# Side chains at a minibinder's interface with the ribonuclease P protein

The target was the ribonuclease P protein component from Enterobacterales.

Target sequence: MIMKYRFFFKKKLRLLTFKDFQRVFINKPKTRITFLLKILTIKNTFNFPRLGIIVSKKVSKHAYKRNLIKRLIRESFRLSQYYLLNYDFVIIATLNILKINRLKLIFFLKKMWIKYYF

Starting binder sequence: EEEYESSDELDPDIIKDLVDAVVEEYGEEGGEKLLQMLISLYASAKEKGESEERIQTLLSAIQLLREAIKRKRQ

In silico complex, binder last:
């Protein structure tokens, strides 16, 4: 038997529509601040996690660098999505996120998501 | 080597990141819509007697959002 394993970042998993921003202020998220990321979590009413990513221009004025950071965070979430608790995750990059290389960031993201597994 | 911190309320830097993201993604119009909602939440929080900490969080969000909208207009 060949196991089909599809890691899609489906539109319904995307957080930070206008209504999702409203919910952040309504639901009093839990916050966790690390050297690389600020992590906001809100238990949701769905049977799947959702992800929103904020990389401010203060982190980098170069759009391609901000998009690279967003892509790495999305990829790590996509690979973890079926193990994660049903939270809405808002991930905010700190100014320090570009101080480490890509491999260290990927490793950090993997370790971060594991803390939120079932 | 990674620090862990936990907080039950949004600090001002996080609030600023959120409202700036709204204005960046949804422009002045989206910012104004969020502002109207935040003012409504503030009024409701006062009527319901929610905590002073919650009321101050909403006031901070309103102020920072107004600043972000103003910067967008310029």
């Amino acid at each position: 038997m060949i196991m089909k394993y599809r890691f899609f970042f489906k539109k319904k998993l995307r957080l930070l529509t206008f209504k999702d921003f409203q919910r952040v202020f309504i639901n009093k998220p839990k916050t966790r601040i690390t050297f690389l990321l600020k992590i906001l979590t809100i238990k949701n009413t769905f049977n799947f996690p959702r992800l929103g990513i904020i990389v401010s221009k203060k982190v980098s004025k170069h759009a391609y660098k901000r998009n690279l950071i967003k892509r790495l965070i999305r990829e790590s979430f996509r690979l973890s999505q079926y193990y994660l608790l049903n939270y809405d995750f808002v991930i905010i990059a700190t100014l320090n996120i570009l101080k480490i290389n890509r491999l260290k960031l990927i490793f950090f993201l993997k370790k971060m998501w594991i803390k939120y597994y079932f | 080597e990674e620090e862990y911190e936990s907080s039950d309320e949004l600090d001002p830097d996080i609030i600023k990141d959120l409202v700036d993201a709204v204005v960046e993604e949804y422009g002045e119009e989206g910012g104004e819509k969020l502002l109207q909602m935040l003012i409504s939440l503030y009024a409701s929080a006062k009527e319901k007697g929610e905590s002073e900490e919650r009321i101050q969080t909403l006031l901070s969000a309103i102020q920072l959002l107004r600043e972000a909208i103003k910067r967008k207009r310029q």

Every structure and binding outcome here came from computation, and none was measured experimentally.

## Along the target helix from Phe18 to Ile26

The first mutant changed binder Asp13 to Ser and Tyr26 to Phe, and the predicted effect on binding was favorable. Asp13 had only grazed target Lys38, whereas Ser13 hydrogen-bonded to it. Without a hydroxyl, Phe26 lost a hydrogen bond to the backbone of target Leu16, but stayed against target Phe18 and Phe21 and added Thr17. Binder Asp11 also met target Ile33. Neither edit could be credited alone, and both entered the working design, the best binder so far.

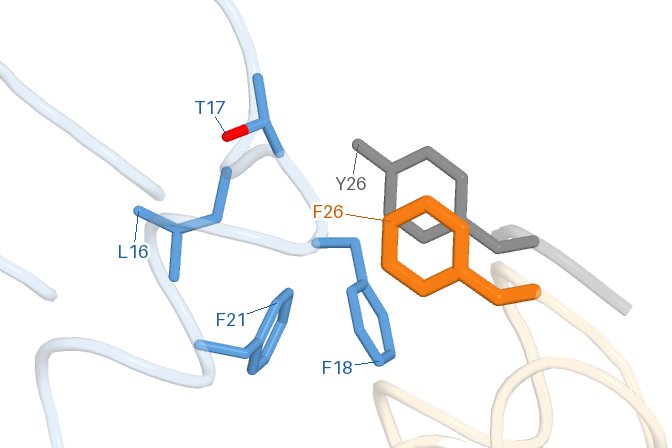
Binder Tyr26 to Phe, with the old side chain in gray, the new one in orange, and target Leu16, Thr17, Phe18 and Phe21 in blue. Only one of the repeated predictions is pictured each time, with dashes for its possible hydrogen bonds; the discussion ignores those that don't recur across predictions.

Once Arg54 to Pro was introduced in the binder's third helix, the modelled interaction weakened, and the edit was dropped. Arg54 had hydrogen-bonded to the backbone of target Phe25 and leaned on target Lys28. Proline held no lasting contact, and binder Ala61 lost touch with Phe25. Proline cannot donate a hydrogen bond and often distorts helices, either of which may have mattered.

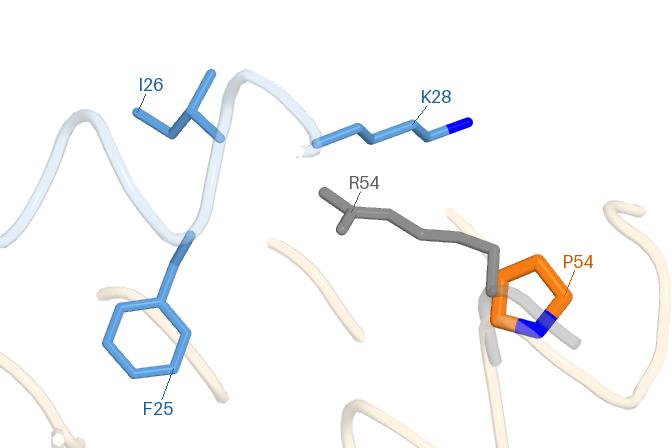
Binder Arg54 to Pro, beside target Phe25, Ile26 and Lys28.

The binder was next modified through Asp8 to Ala and Arg54 to Tyr, and its predicted affinity held steady. Loop position 8 gave up only faint contacts with target Lys28 and Lys30. Tyr54 preserved the backbone hydrogen bond and the packing against Lys28 while removing a like-charge pairing, which suggested that those contacts mattered more than the charge. Neither edit was kept.

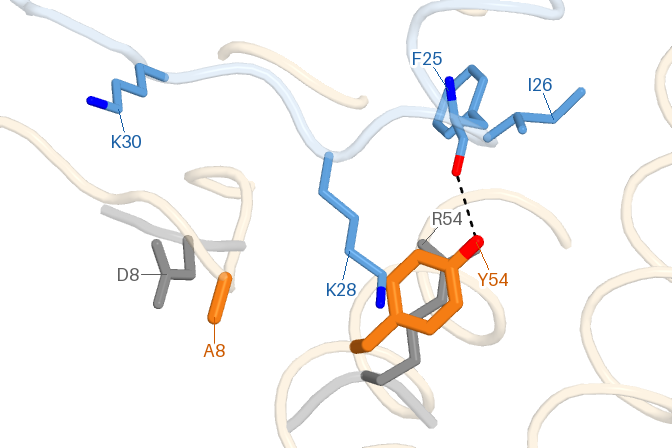
Binder Arg54 to Tyr and Asp8 to Ala, with target Phe25, Ile26, Lys28 and Lys30.

## Around target Thr31, Ile26 and Phe25

The binder mutant Ser6 to Thr, assessed against the target, showed essentially no change in computed affinity. Serine, in the N-terminal loop, had brushed target Lys30 and Thr31, and threonine formed a hydrogen bond to Thr31. Such a bond may only have replaced one to water. Ser6 stayed.

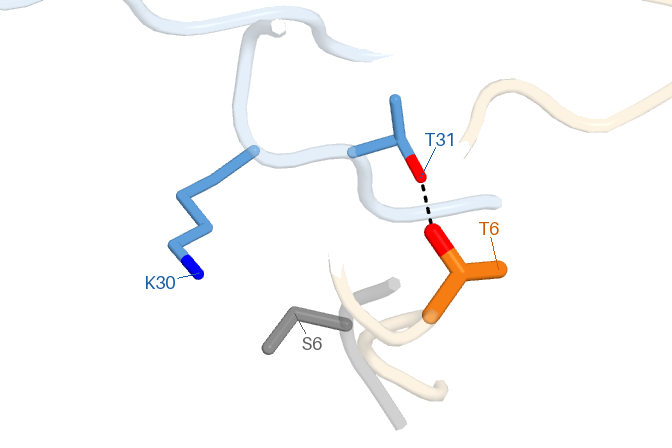
Binder Ser6 to Thr, near target Lys30 and Thr31.

With the working design as the baseline, Met37 to Phe in the binder's second helix raised predicted affinity. Methionine had rested on target Gln22, and the ring reached both Gln22 and Ile26. Nearby, binder Leu41 gained contact with target Phe25 as binder Leu34 lost it. The broader side chain probably covered more of the target helix's nonpolar surface. Phe37 was carried forward.

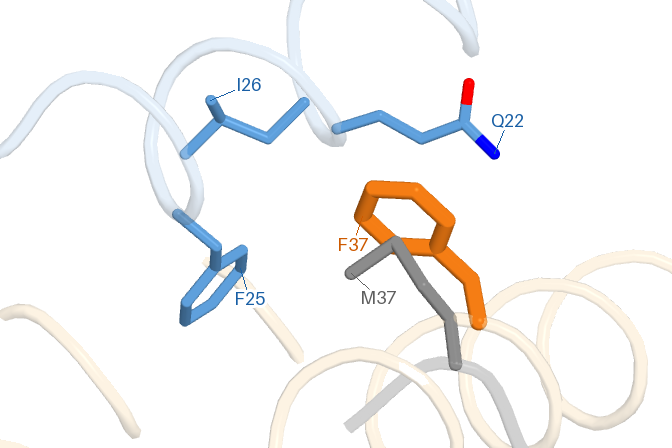
Binder Met37 to Phe, with target Gln22, Phe25 and Ile26.

For Ala61 to Val, in the binder's third helix, the predicted effect was strongly unfavorable. Both side chains touched target Phe25, but binder Arg54 came away from target Lys28, and binder Asp20 lost a salt bridge to target Lys58. The branched valine may have been too bulky for a tight spot and shifted the binder. Alanine was retained.

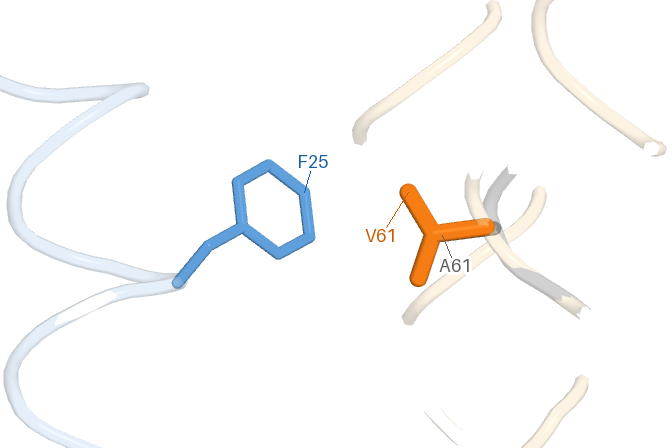
Binder Ala61 to Val, beside target Phe25.

Once binder Phe37 to His was introduced, the computed interaction weakened. Histidine still met target Gln22 but no longer Ile26, and the salt bridge from binder Asp20 again disappeared. Of the three residues seen here, only phenylalanine reached Ile26, supporting the inference that this nonpolar contact was useful. The working design kept Phe37.

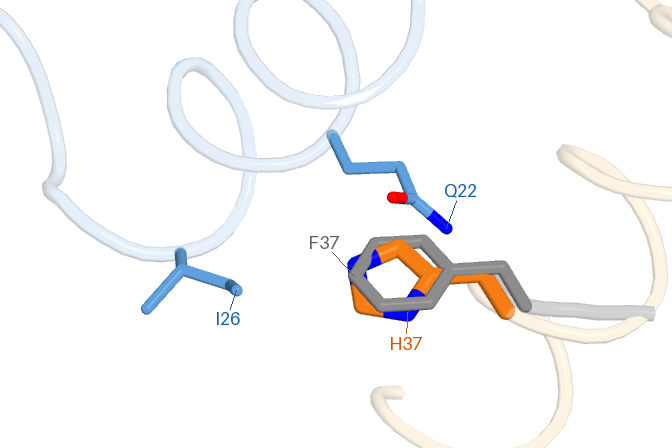
Binder Phe37 to His, with target Gln22 and Ile26.

## The binder's N-terminal loop and the target's strands

The binder, now carrying Phe37, was again modified through Ser6 to Thr, and its expected affinity held steady. Serine had skimmed target Thr31, and this time threonine found no stable partner, so its earlier hydrogen bond seemed fragile. The edit was left out.

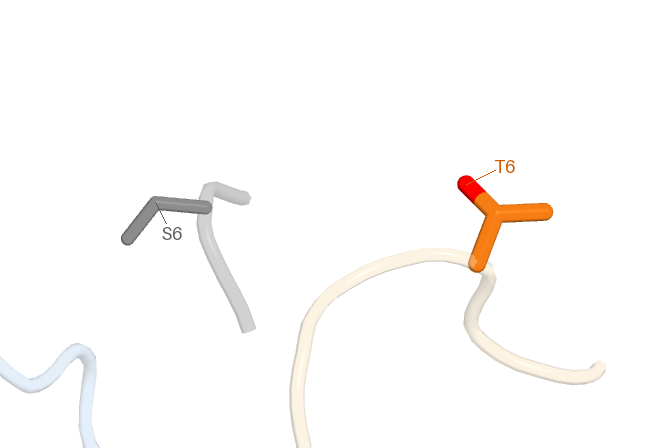
Binder Ser6 to Thr, with the old binder laid onto the new pose and no target residue near enough to draw.

The mutant combining binder Asp11 to Glu and Ile14 to Val showed no real change in predicted affinity. Position 11 stayed against target Ile33. In the first helix, Ile14 had touched target Thr31, Ile33, Lys38 and Leu40, while the shorter valine reached only Leu40. Binder Glu3 gained salt bridges to target Arg32 and Lys115, so gains and losses may have cancelled. Neither edit was adopted.

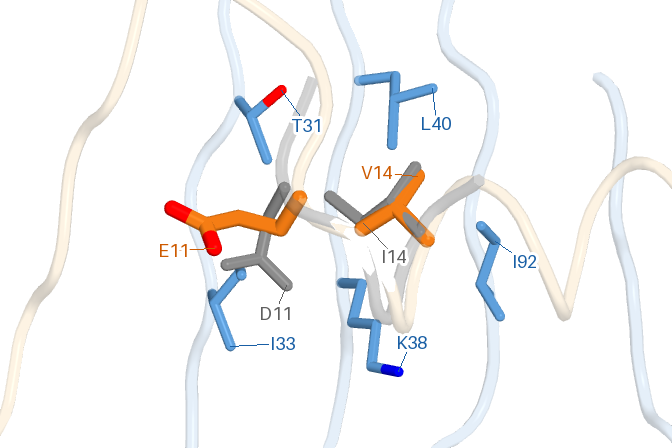
Binder Ile14 to Val and Asp11 to Glu, with target Thr31, Ile33, Lys38, Leu40 and Ile92.

Relative to the working design, binder Tyr4 to Arg kept modelled affinity at baseline. Neither side chain engaged the target consistently, which probably explained why so large a chemical change went unnoticed. Tyr4 remained.

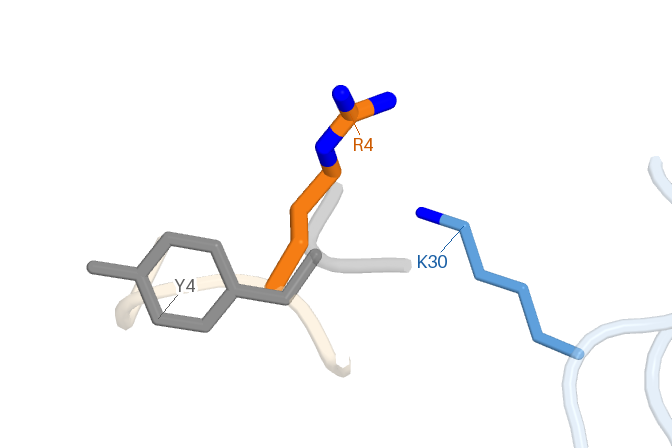
Binder Tyr4 to Arg, near target Lys30.

For binder Glu3 to Asp, the predicted effect was neutral. Glutamate had no settled partner in the working design, whereas aspartate lay against target Arg32 and formed a salt bridge with it. Meanwhile binder Asp20 lost its bridge to target Lys58, perhaps an even trade. The edit was not kept.

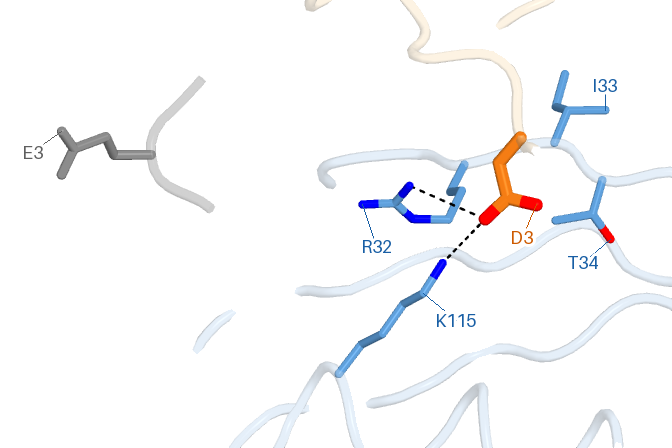
Binder Glu3 to Asp, with the old binder laid onto the new pose beside target Arg32, Ile33, Thr34 and Lys115.

## The nonpolar patch around target Phe21 and Phe25

Once Leu38 to His was introduced in the binder's second helix, the predicted interaction weakened sharply. Histidine still touched target Phe25, as leucine had, but binder Leu41 lost that ring and binder Ile14 lost target Lys38. A salt bridge from binder Glu24 to target Lys57 appeared as the one from Asp20 vanished. Burying a polar ring in a hydrophobic cluster was the likely cost, and Leu38 stayed.

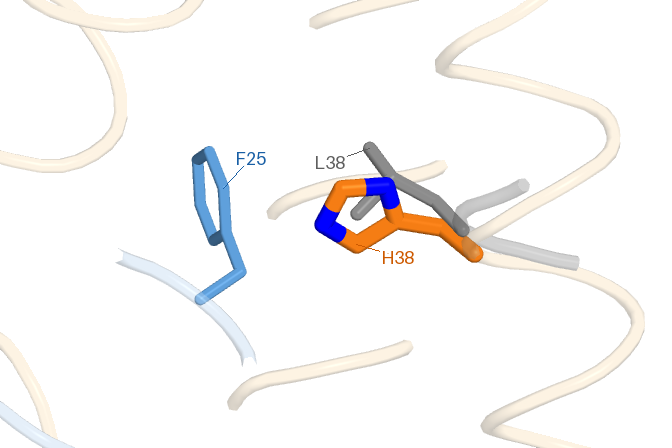
Binder Leu38 to His, beside target Phe25.

One turn earlier, the binder was modified through Leu34 to Met, and its computed affinity rose. Leucine had touched only target Phe18, while methionine spanned Phe18, Phe21 and Gln22. Its longer, unbranched chain plausibly fitted along that surface more closely. Binder Leu18 also gained target Val24, and binder Glu3 paired with target Lys115. Met34 joined the working design.

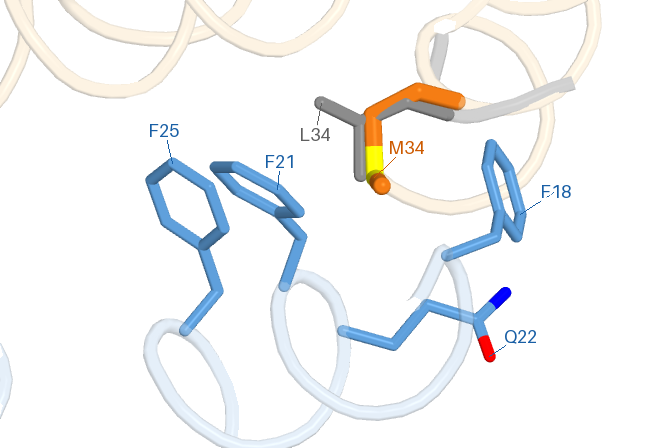
Binder Leu34 to Met, with target Phe18, Phe21, Gln22 and Phe25.

The mutant Leu18 to Phe, in the binder's first helix, showed a large loss in predicted affinity. Leucine had nestled among target Phe21, Val24, Phe25 and Leu40, and phenylalanine kept all but Leu40. That difference alone hardly explained so large a drop, though the rigid ring may have fitted the pocket poorly. The edit was discarded.

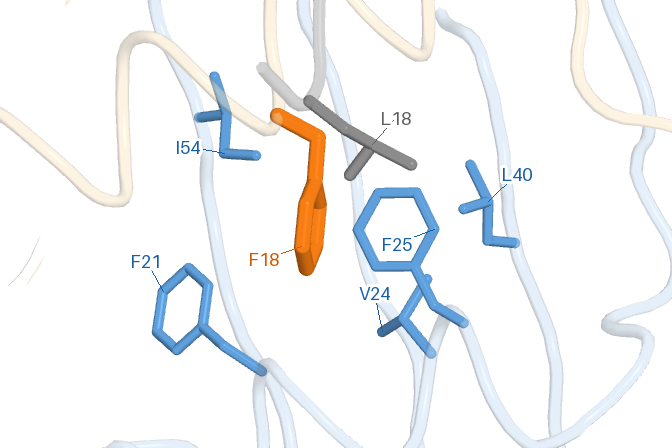
Binder Leu18 to Phe, with target Phe21, Val24, Phe25, Leu40 and Ile54.

## The rim near target Ile33, Lys28 and Lys115

Against the working design, binder Asp11 to Glu on its own left expected affinity at baseline. Both acids rested on target Ile33, so the extra methylene apparently offered nothing new. Asp11 was retained.

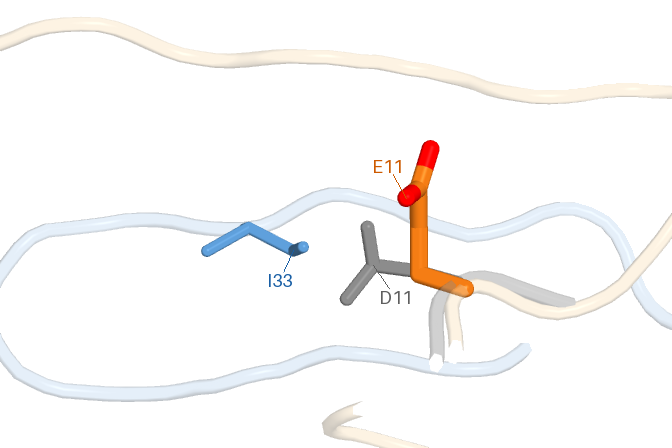
Binder Asp11 to Glu, beside target Ile33.

For binder Ser7 to Glu, the computed effect was neutral. Glancing contacts with target Pro29 and Thr31 gave way to an equally light one with Lys28, and binder Glu50 lost its salt bridge to that lysine. The added charge formed no firm pair and was not carried forward.

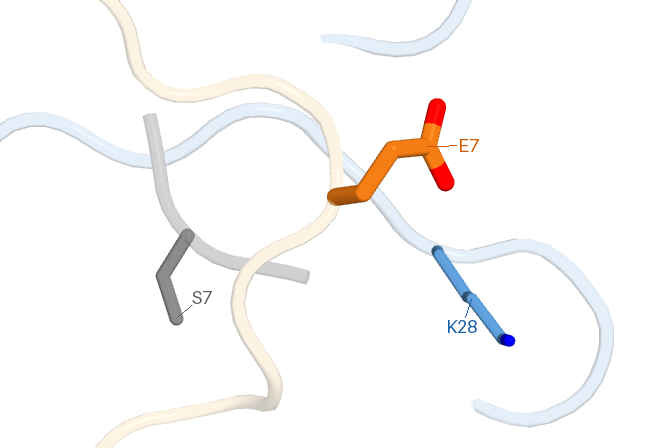
Binder Ser7 to Glu, with the old binder laid onto the new pose near target Lys28.

The binder was modified through Glu3 to Lys and Ser7 to Asn, and its predicted affinity held steady. Position 3 exchanged a salt bridge with target Lys115 for packing against it, with like charges close together. Asn7 merely grazed target Lys30, in place of Pro29 and Thr31. Tolerance of this charge reversal suggested that the bridge contributed little. Neither edit was kept.

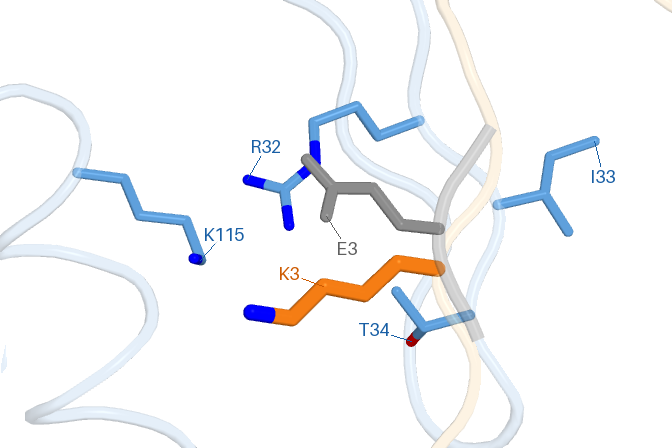
Binder Glu3 to Lys, with target Arg32, Ile33, Thr34 and Lys115.

## The interface as a whole

The best design carried Asp13 to Ser, Tyr26 to Phe, Leu34 to Met and Met37 to Phe. It was predicted to bind far better than the starting binder, and its interface was modelled with confidence.

Best binder sequence: EEEYESSDELDPSIIKDLVDAVVEEFGEEGGEKMLQFLISLYASAKEKGESEERIQTLLSAIQLLREAIKRKRQ

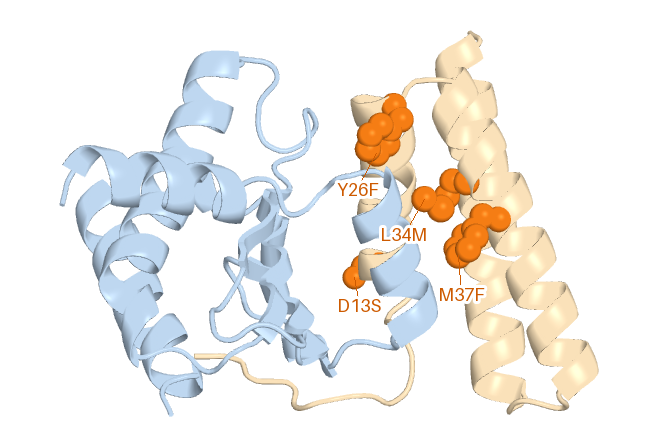
The whole final complex, with the target in pale blue, the binder in pale orange, and side chains that differ from the start as orange spheres.

The predictions favored close-fitting nonpolar cover for target Phe18, Phe21, Phe25 and Ile26. On the binder, that meant a flexible methionine at 34, a phenylalanine at 37, leucines at 18 and 38, and a small alanine at 61. Binder Phe26 and a hydrogen-bonding Ser13 were favored as a pair. Position 54 appeared to need a hydrogen-bond donor for the backbone of target Phe25, a role that arginine and tyrosine both filled. Binder Asp17 paired with target Lys38 in both the starting and best designs, but was never edited.

The predictions disfavored extra bulk at binder positions 18 and 61, histidine at 37 or 38, and proline at 54. Edits in the binder's N-terminal loop made little predicted difference, even when they added a hydrogen bond or salt bridge. For modelled affinity, shape and hydrophobicity against the target helix counted for more than polar contacts at the rim.